The starting design is a 126-residue nanobody that meets a DUF3263 domain-containing protein on a mostly helical surface, chiefly through its CDR2 and CDR3 loops. All structures and binding outcomes here come from computation, not experiment.

Target sequence: MLTDRDIHMLDFERRWWRDPSAKREAIRSEFGVSPVRYFQQLNNLISQPDALDYDPVLVRMLLRRRDG

Starting nanobody sequence: QVQLVESGGGLVQAGGSLRLSCAASGRTSSLASMGWFRQAQGKEREFVATIFVSSGYTYYTNSVKGRFTISRDDATNTVYLQMNSLKPEDTAIYYCAARVSEGAPYFRRADGYDYWGQGTQVTVSS

Predicted structure:
């Protein structure tokens, strides 16, 4: 079962982020963790079946980027 | 450390519109999101909408989608709730709420929010 935070994390990744530093600041403000820790959490999240069910296109893309 | 002041409530006929405002002051740099809850007489406080302060992502309860729009003015730390096509069942006290960056992972639950305004009454007559 995805938490509200999990859903927001996936939605957050669906957005195109033009400026990497803006993304890092948004991660700190909206998730309360460093970018390194955020991506560790994201990597764990996208491995969950519920994440794939929520947004299969996004999750398959993120899995390809992680594994590639 | 954060104060929230709502305004814009009132009496309106069904089908009408109202715009609520919520001004945040104090240590607002710690906020992840701001939103609105409402409480009808005899009911529990329920989630209406929230907006994330950096990304601008918004979330709504299903019953208000397409009718209500949450927005934020970054320069003034003010959040707005534009309520269109109002129905009698929208009658409630509307509360502004703010959630901190390191707070609970729930933005659809009242217990996930750290700061609350005093509320503004919205009454929709038929």

Numbering runs sequentially along each chain and follows no antibody scheme. In CDR2, the binder's F52, S54, S55, Y57 and Y59 cover two target helices, one carrying H8, D11 and F12 and the other A26, S29 and E30. In CDR3, P105, F107 and R108 gather around the target's D4 and R5, while S101 reaches S29 and G32. CDR1 adds a contact from A32 to the target's E30. Each step changes the template, meaning the best design so far, and is compared with it.

Step 1 is Y59V in CDR2. The binder's Y59 lies against the target's H8 and D11 and hydrogen-bonds to both. Binding is evaluated for this change, which is predicted to hurt it badly. The variant finds no reliable placement on the target, and Y59 stays. Valine is short and has no polar group, so it probably cannot reach or satisfy these two polar side chains.

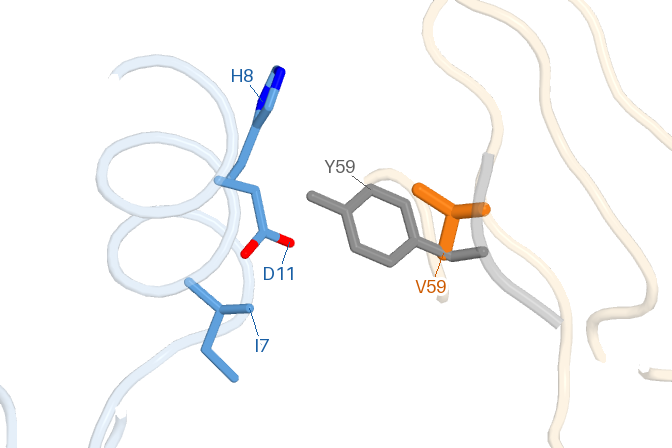
Y59V beside target I7, H8 and D11, with the old side chain in gray, the new one in orange and target residues in blue. Here and below, any dashes link polar atoms that lie close in one sampled model; the discussion ignores those that don't recur across predictions.

Step 2 is E102N in CDR3, where the glutamate only grazes the target's G32. Here is what the change does: it raises predicted affinity, and the variant becomes the template. N102 touches G32 just as lightly, so the contacts do not explain the gain. One possibility is that shedding a negative charge helps near a site with several acidic residues.

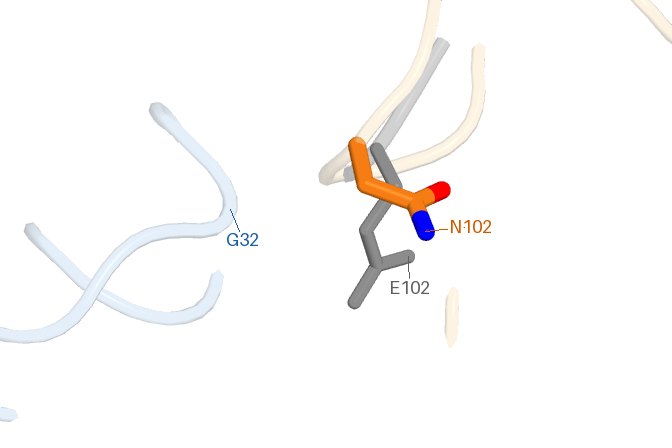
E102N with target G32.

Step 3 is S54Q in CDR2. The serine rests against the target's A26 and E30, hydrogen-bonds to S29 and uses its backbone to bond to E30. When modeled, the change appears to impair binding, so the template keeps S54. Glutamine preserves the packing and the backbone bond but loses the bond to S29, perhaps because its polar end sits farther out than the serine hydroxyl.

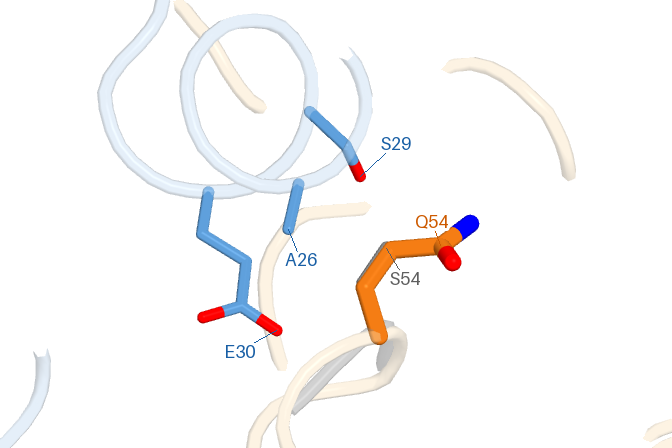
S54Q with target A26, S29 and E30.

Step 4 is L31V in CDR1, where the leucine just brushes the target's S29. For this variant, the predicted strength of binding stays about the same, and the template is unchanged. V31 brushes S29 too. Elsewhere, the binder's P105 gains contact with T3 and a backbone bond with D4, while S101 loses its packing against S29 and its backbone bond with G32. These shifts may roughly cancel.

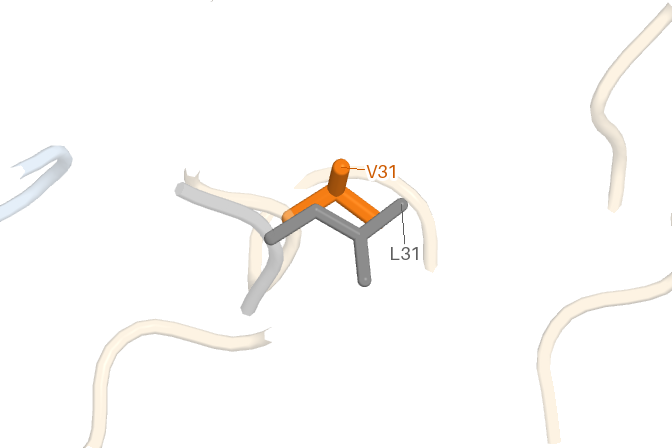
L31V, with no target residue near enough to be drawn.

Step 5 is Y59S, replacing the tyrosine that contacts and hydrogen-bonds to the target's H8 and D11. With this change, the binder is predicted to grip the target far worse. No dependable complex emerges, and the change is dropped. Serine keeps a hydroxyl but holds it close to the backbone, which suggests that a hydroxyl is of little use here without the ring's reach and surface.

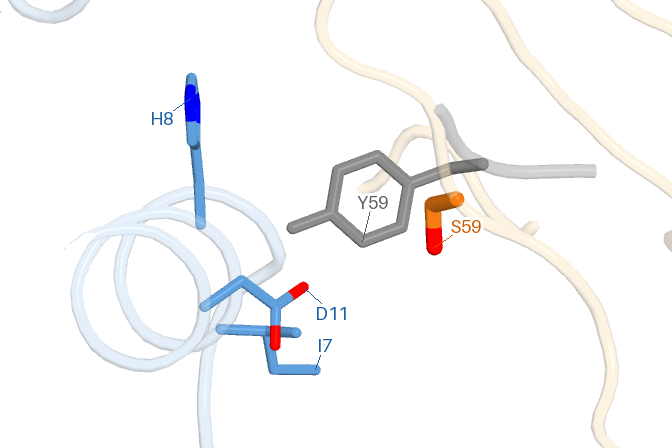
Y59S with target I7, H8 and D11.

Step 6 returns to Y59V, this time on the template carrying N102, where Y59 still engages the target's H8 and D11. Evaluated in this background, the change again hurts predicted binding severely and is not kept. The binder has no well-defined position, so the gain from N102 apparently cannot make up for the missing tyrosine.

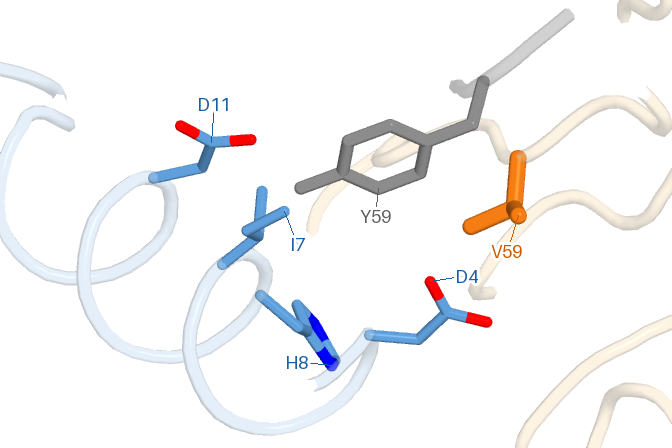
Y59V with target D4, I7, H8 and D11.

Step 7 is F107Y in CDR3. The phenylalanine sits against the target's D4 and hydrogen-bonds to it through the backbone. What this change does is lower predicted affinity sharply, so F107 stays. The variant cannot be placed with confidence. Since tyrosine differs only by a hydroxyl, the ring tip may have no room or no partner for a polar group.

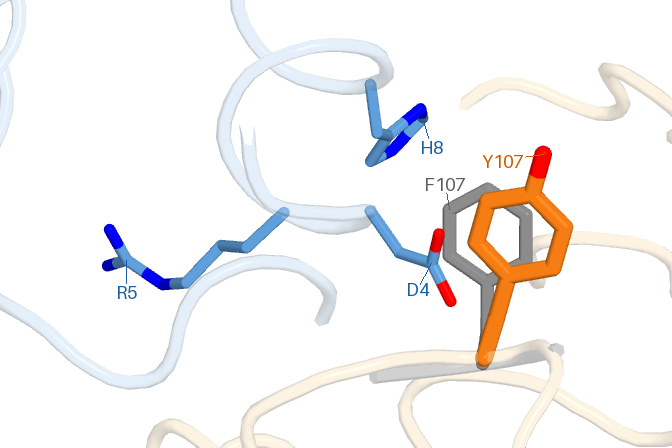
F107Y, laid onto the earlier design's pose, with target D4, R5 and H8.

Step 8 is F107I, at the same contact with the target's D4. In the model, it appears to impair binding greatly, and it is set aside. Again there is no trustworthy pose. Isoleucine is nonpolar but branched near the backbone, and it lacks a flat face. Together with the tyrosine result, this suggests that the position depends on phenylalanine's particular shape.

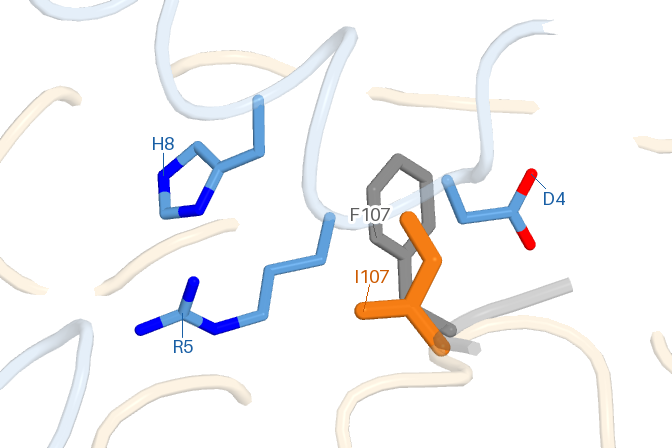
F107I with target D4, R5 and H8.

Step 9 is L31Y, at the CDR1 leucine that lightly touches the target's S29. For this variant, the computed strength of binding shrinks, and L31 remains. Y31 makes no lasting contact with the target. The binder's P105 gains the same T3 and D4 contacts as with valine but stops leaning on R5, and S101 loses its backbone bond with G32. The bulkier ring may disturb the neighboring loops while adding nothing itself.

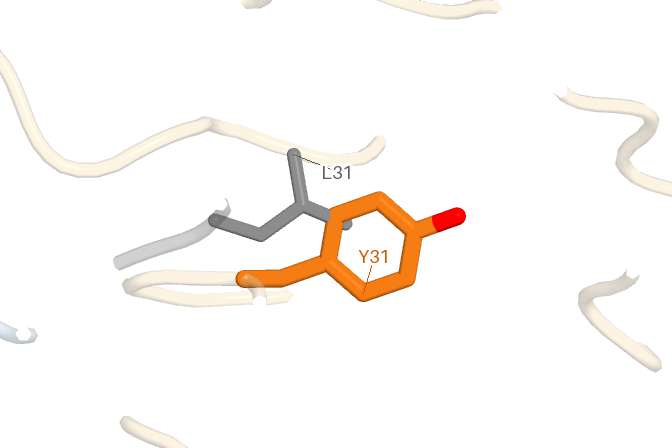
L31Y, with no target residue near enough to be drawn.

Step 10 combines S54Q with G103A. The binder's S54 touches the target's A26 and E30 and bonds to S29 and E30, while G103 in CDR3 has no consistent target contact. With both changes, the binder is expected to grip the target better, and both enter the template.

Q54 again lacks the bond to S29, but A103 forms a backbone hydrogen bond to the target's R5. The binder's S101 gains a bond to the backbone of R28, and P105 gains the T3 and D4 contacts. In exchange, the A32 contact with E30, the S101 bond with G32 and the P105 packing against R5 disappear. Because S54Q alone did worse on the same template, G103A probably supplies the gain, though it is not tested by itself. Alanine is less flexible than glycine and may steady the loop where its backbone can meet R5.

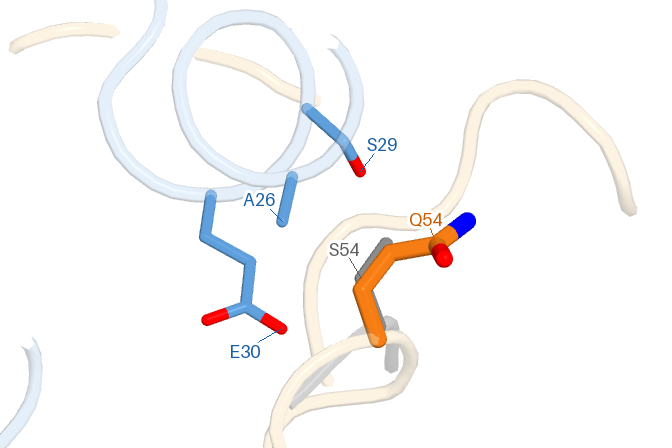
S54Q with target A26, S29 and E30.

Step 11 pairs S55K with S101D. The binder's S55 nestles against the target's F12 and W17, bonds to R15 and E30 through its backbone, and makes a further hydrogen bond to E30. S101 touches S29 and bonds to the backbone of R28 and S29. Binding is evaluated for the pair, which is predicted to hurt it greatly, and both serines stay. No convincing pose is found. Lysine may be too long for the space by F12 and W17, and aspartate cannot normally donate hydrogen bonds to backbone carbonyls. Either change, or both, could be responsible.

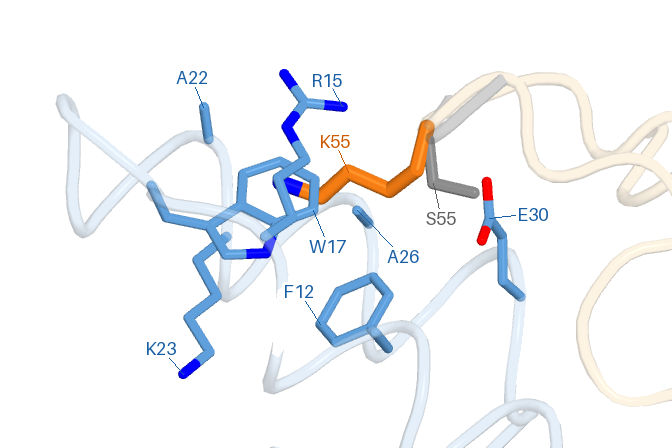
S55K, laid onto the earlier design's pose, with target F12, R15, W17, A22, K23, A26 and E30.

Step 12 is P105A in CDR3. The proline lies against the target's T3 and makes backbone-to-backbone hydrogen bonds with D4 and R5. The effect of this change is a steep drop in predicted affinity, so P105 is retained. Alanine keeps all those local contacts, yet the binder loses the Y59 bond to H8 and the S101 bond to R28. Proline's rigid ring may hold CDR3 in a shape that seats the rest of the interface.

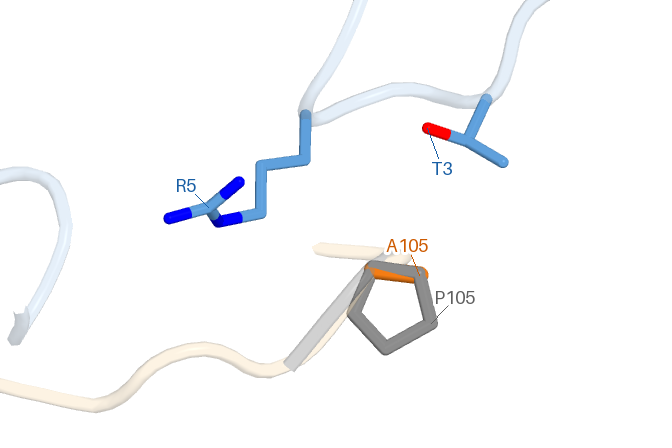
P105A with target T3 and R5.

Step 13 is Y57F in CDR2. The tyrosine lies across the target's H8, D11, F12 and R15 and hydrogen-bonds to the backbone of D11. Once modeled, the change appears to enhance binding, and it joins the template. F57 keeps contact with all four residues and gives up the hydrogen bond. The ring seems to be what counts here, and the hydroxyl's bond may not have repaid the cost of taking it out of water.

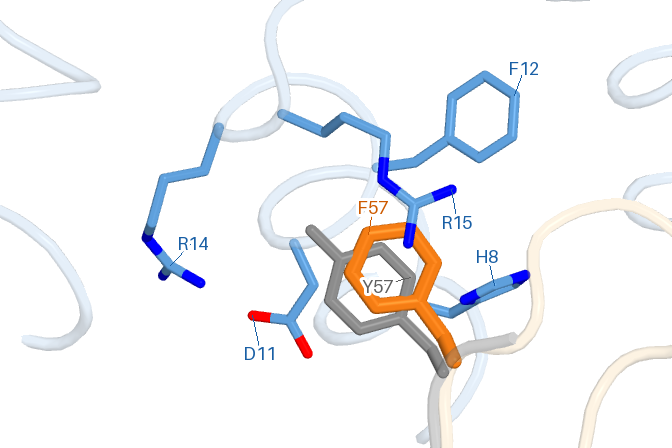
Y57F with target H8, D11, F12, R14 and R15.

Step 14 is Y106N in CDR3, where the template's tyrosine rests against the target's T3 and D4. For this variant, the predicted strength of binding falls a long way, and Y106 stays. N106 still touches D4 but no longer reaches T3. The smaller side chain covers less of the target and may also give the loop less support.

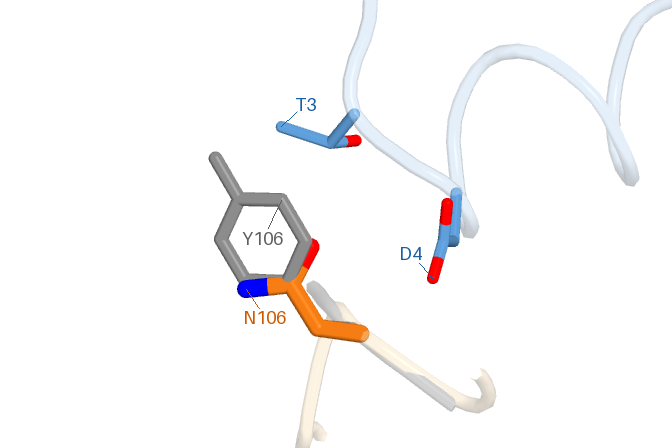
Y106N with target T3 and D4.

Step 15 is F57W, at the ring that contacts the target's H8, D11, F12 and R15. With tryptophan, the binder's computed grip on the target is far worse, and F57 is kept. The variant settles into no reliable pose. Both phenylalanine and tyrosine fit this spot, so the double ring is probably too wide.

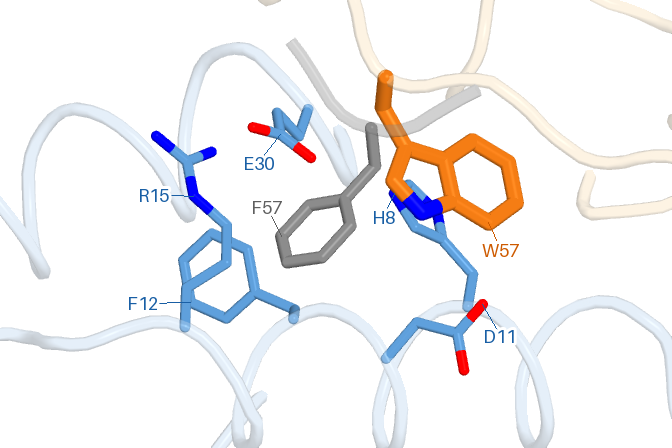
F57W with target H8, D11, F12, R15 and E30.

Step 16 is Y59L, again replacing the tyrosine that touches and bonds to the target's H8 and D11. On evaluation, the change hurts predicted binding heavily, and the template stands. The binder cannot be positioned with confidence. Leucine offers more bulk than valine or serine, but none of the three holds a polar group at the end of a ring, which is likely what these target residues need.

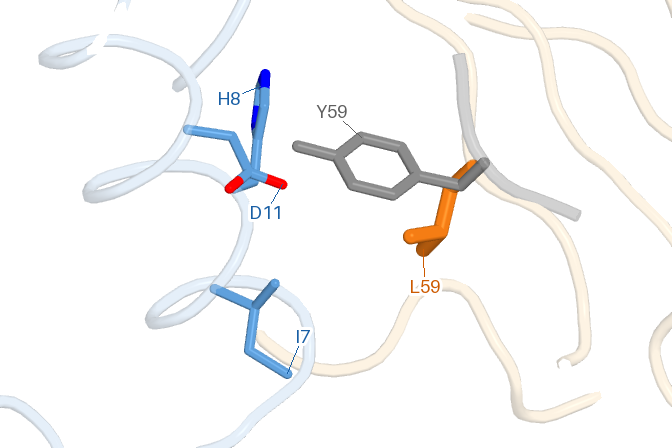
Y59L with target I7, H8 and D11.

The best design is the one from step 13, carrying S54Q, Y57F, E102N and G103A. It is predicted to bind far better than the starting nanobody, and its interface is modeled with confidence.

Final nanobody sequence: QVQLVESGGGLVQAGGSLRLSCAASGRTSSLASMGWFRQAQGKEREFVATIFVQSGFTYYTNSVKGRFTISRDDATNTVYLQMNSLKPEDTAIYYCAARVSNAAPYFRRADGYDYWGQGTQVTVSS

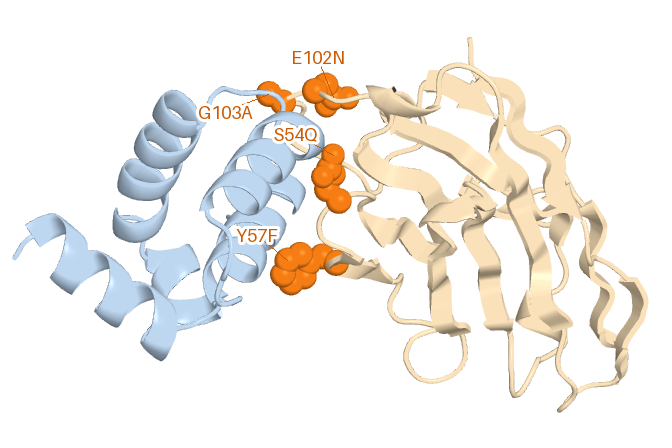
The whole final complex, with the target in pale blue, the binder in pale orange and side chains that differ from the start as orange spheres.

For this target, the predictions favor a binder whose CDR2 presents two different rings to the helix carrying H8, D11 and F12. Position 57 does best with phenylalanine, ahead of tyrosine and far ahead of tryptophan. Position 59 favors tyrosine, which bonds to H8 and D11, while valine, serine and leucine all do poorly. F52, Q54 and S55 surround the target's E30, though glutamine at 54 shows no benefit on its own.

Around the target's T3, D4 and R5, the predictions favor a firmly shaped CDR3 that offers backbone hydrogen bonds. That means alanine at 103, proline at 105, tyrosine at 106 and phenylalanine at 107, alongside R108, whose salt bridge to D4 is never varied. Neutral asparagine is preferred to glutamate at 102, and peripheral position 31 accepts leucine or valine. The predictions argue against tyrosine at 31, alanine at 105, asparagine at 106, tyrosine or isoleucine at 107, and replacing the serines at 55 and 101 with lysine and aspartate together.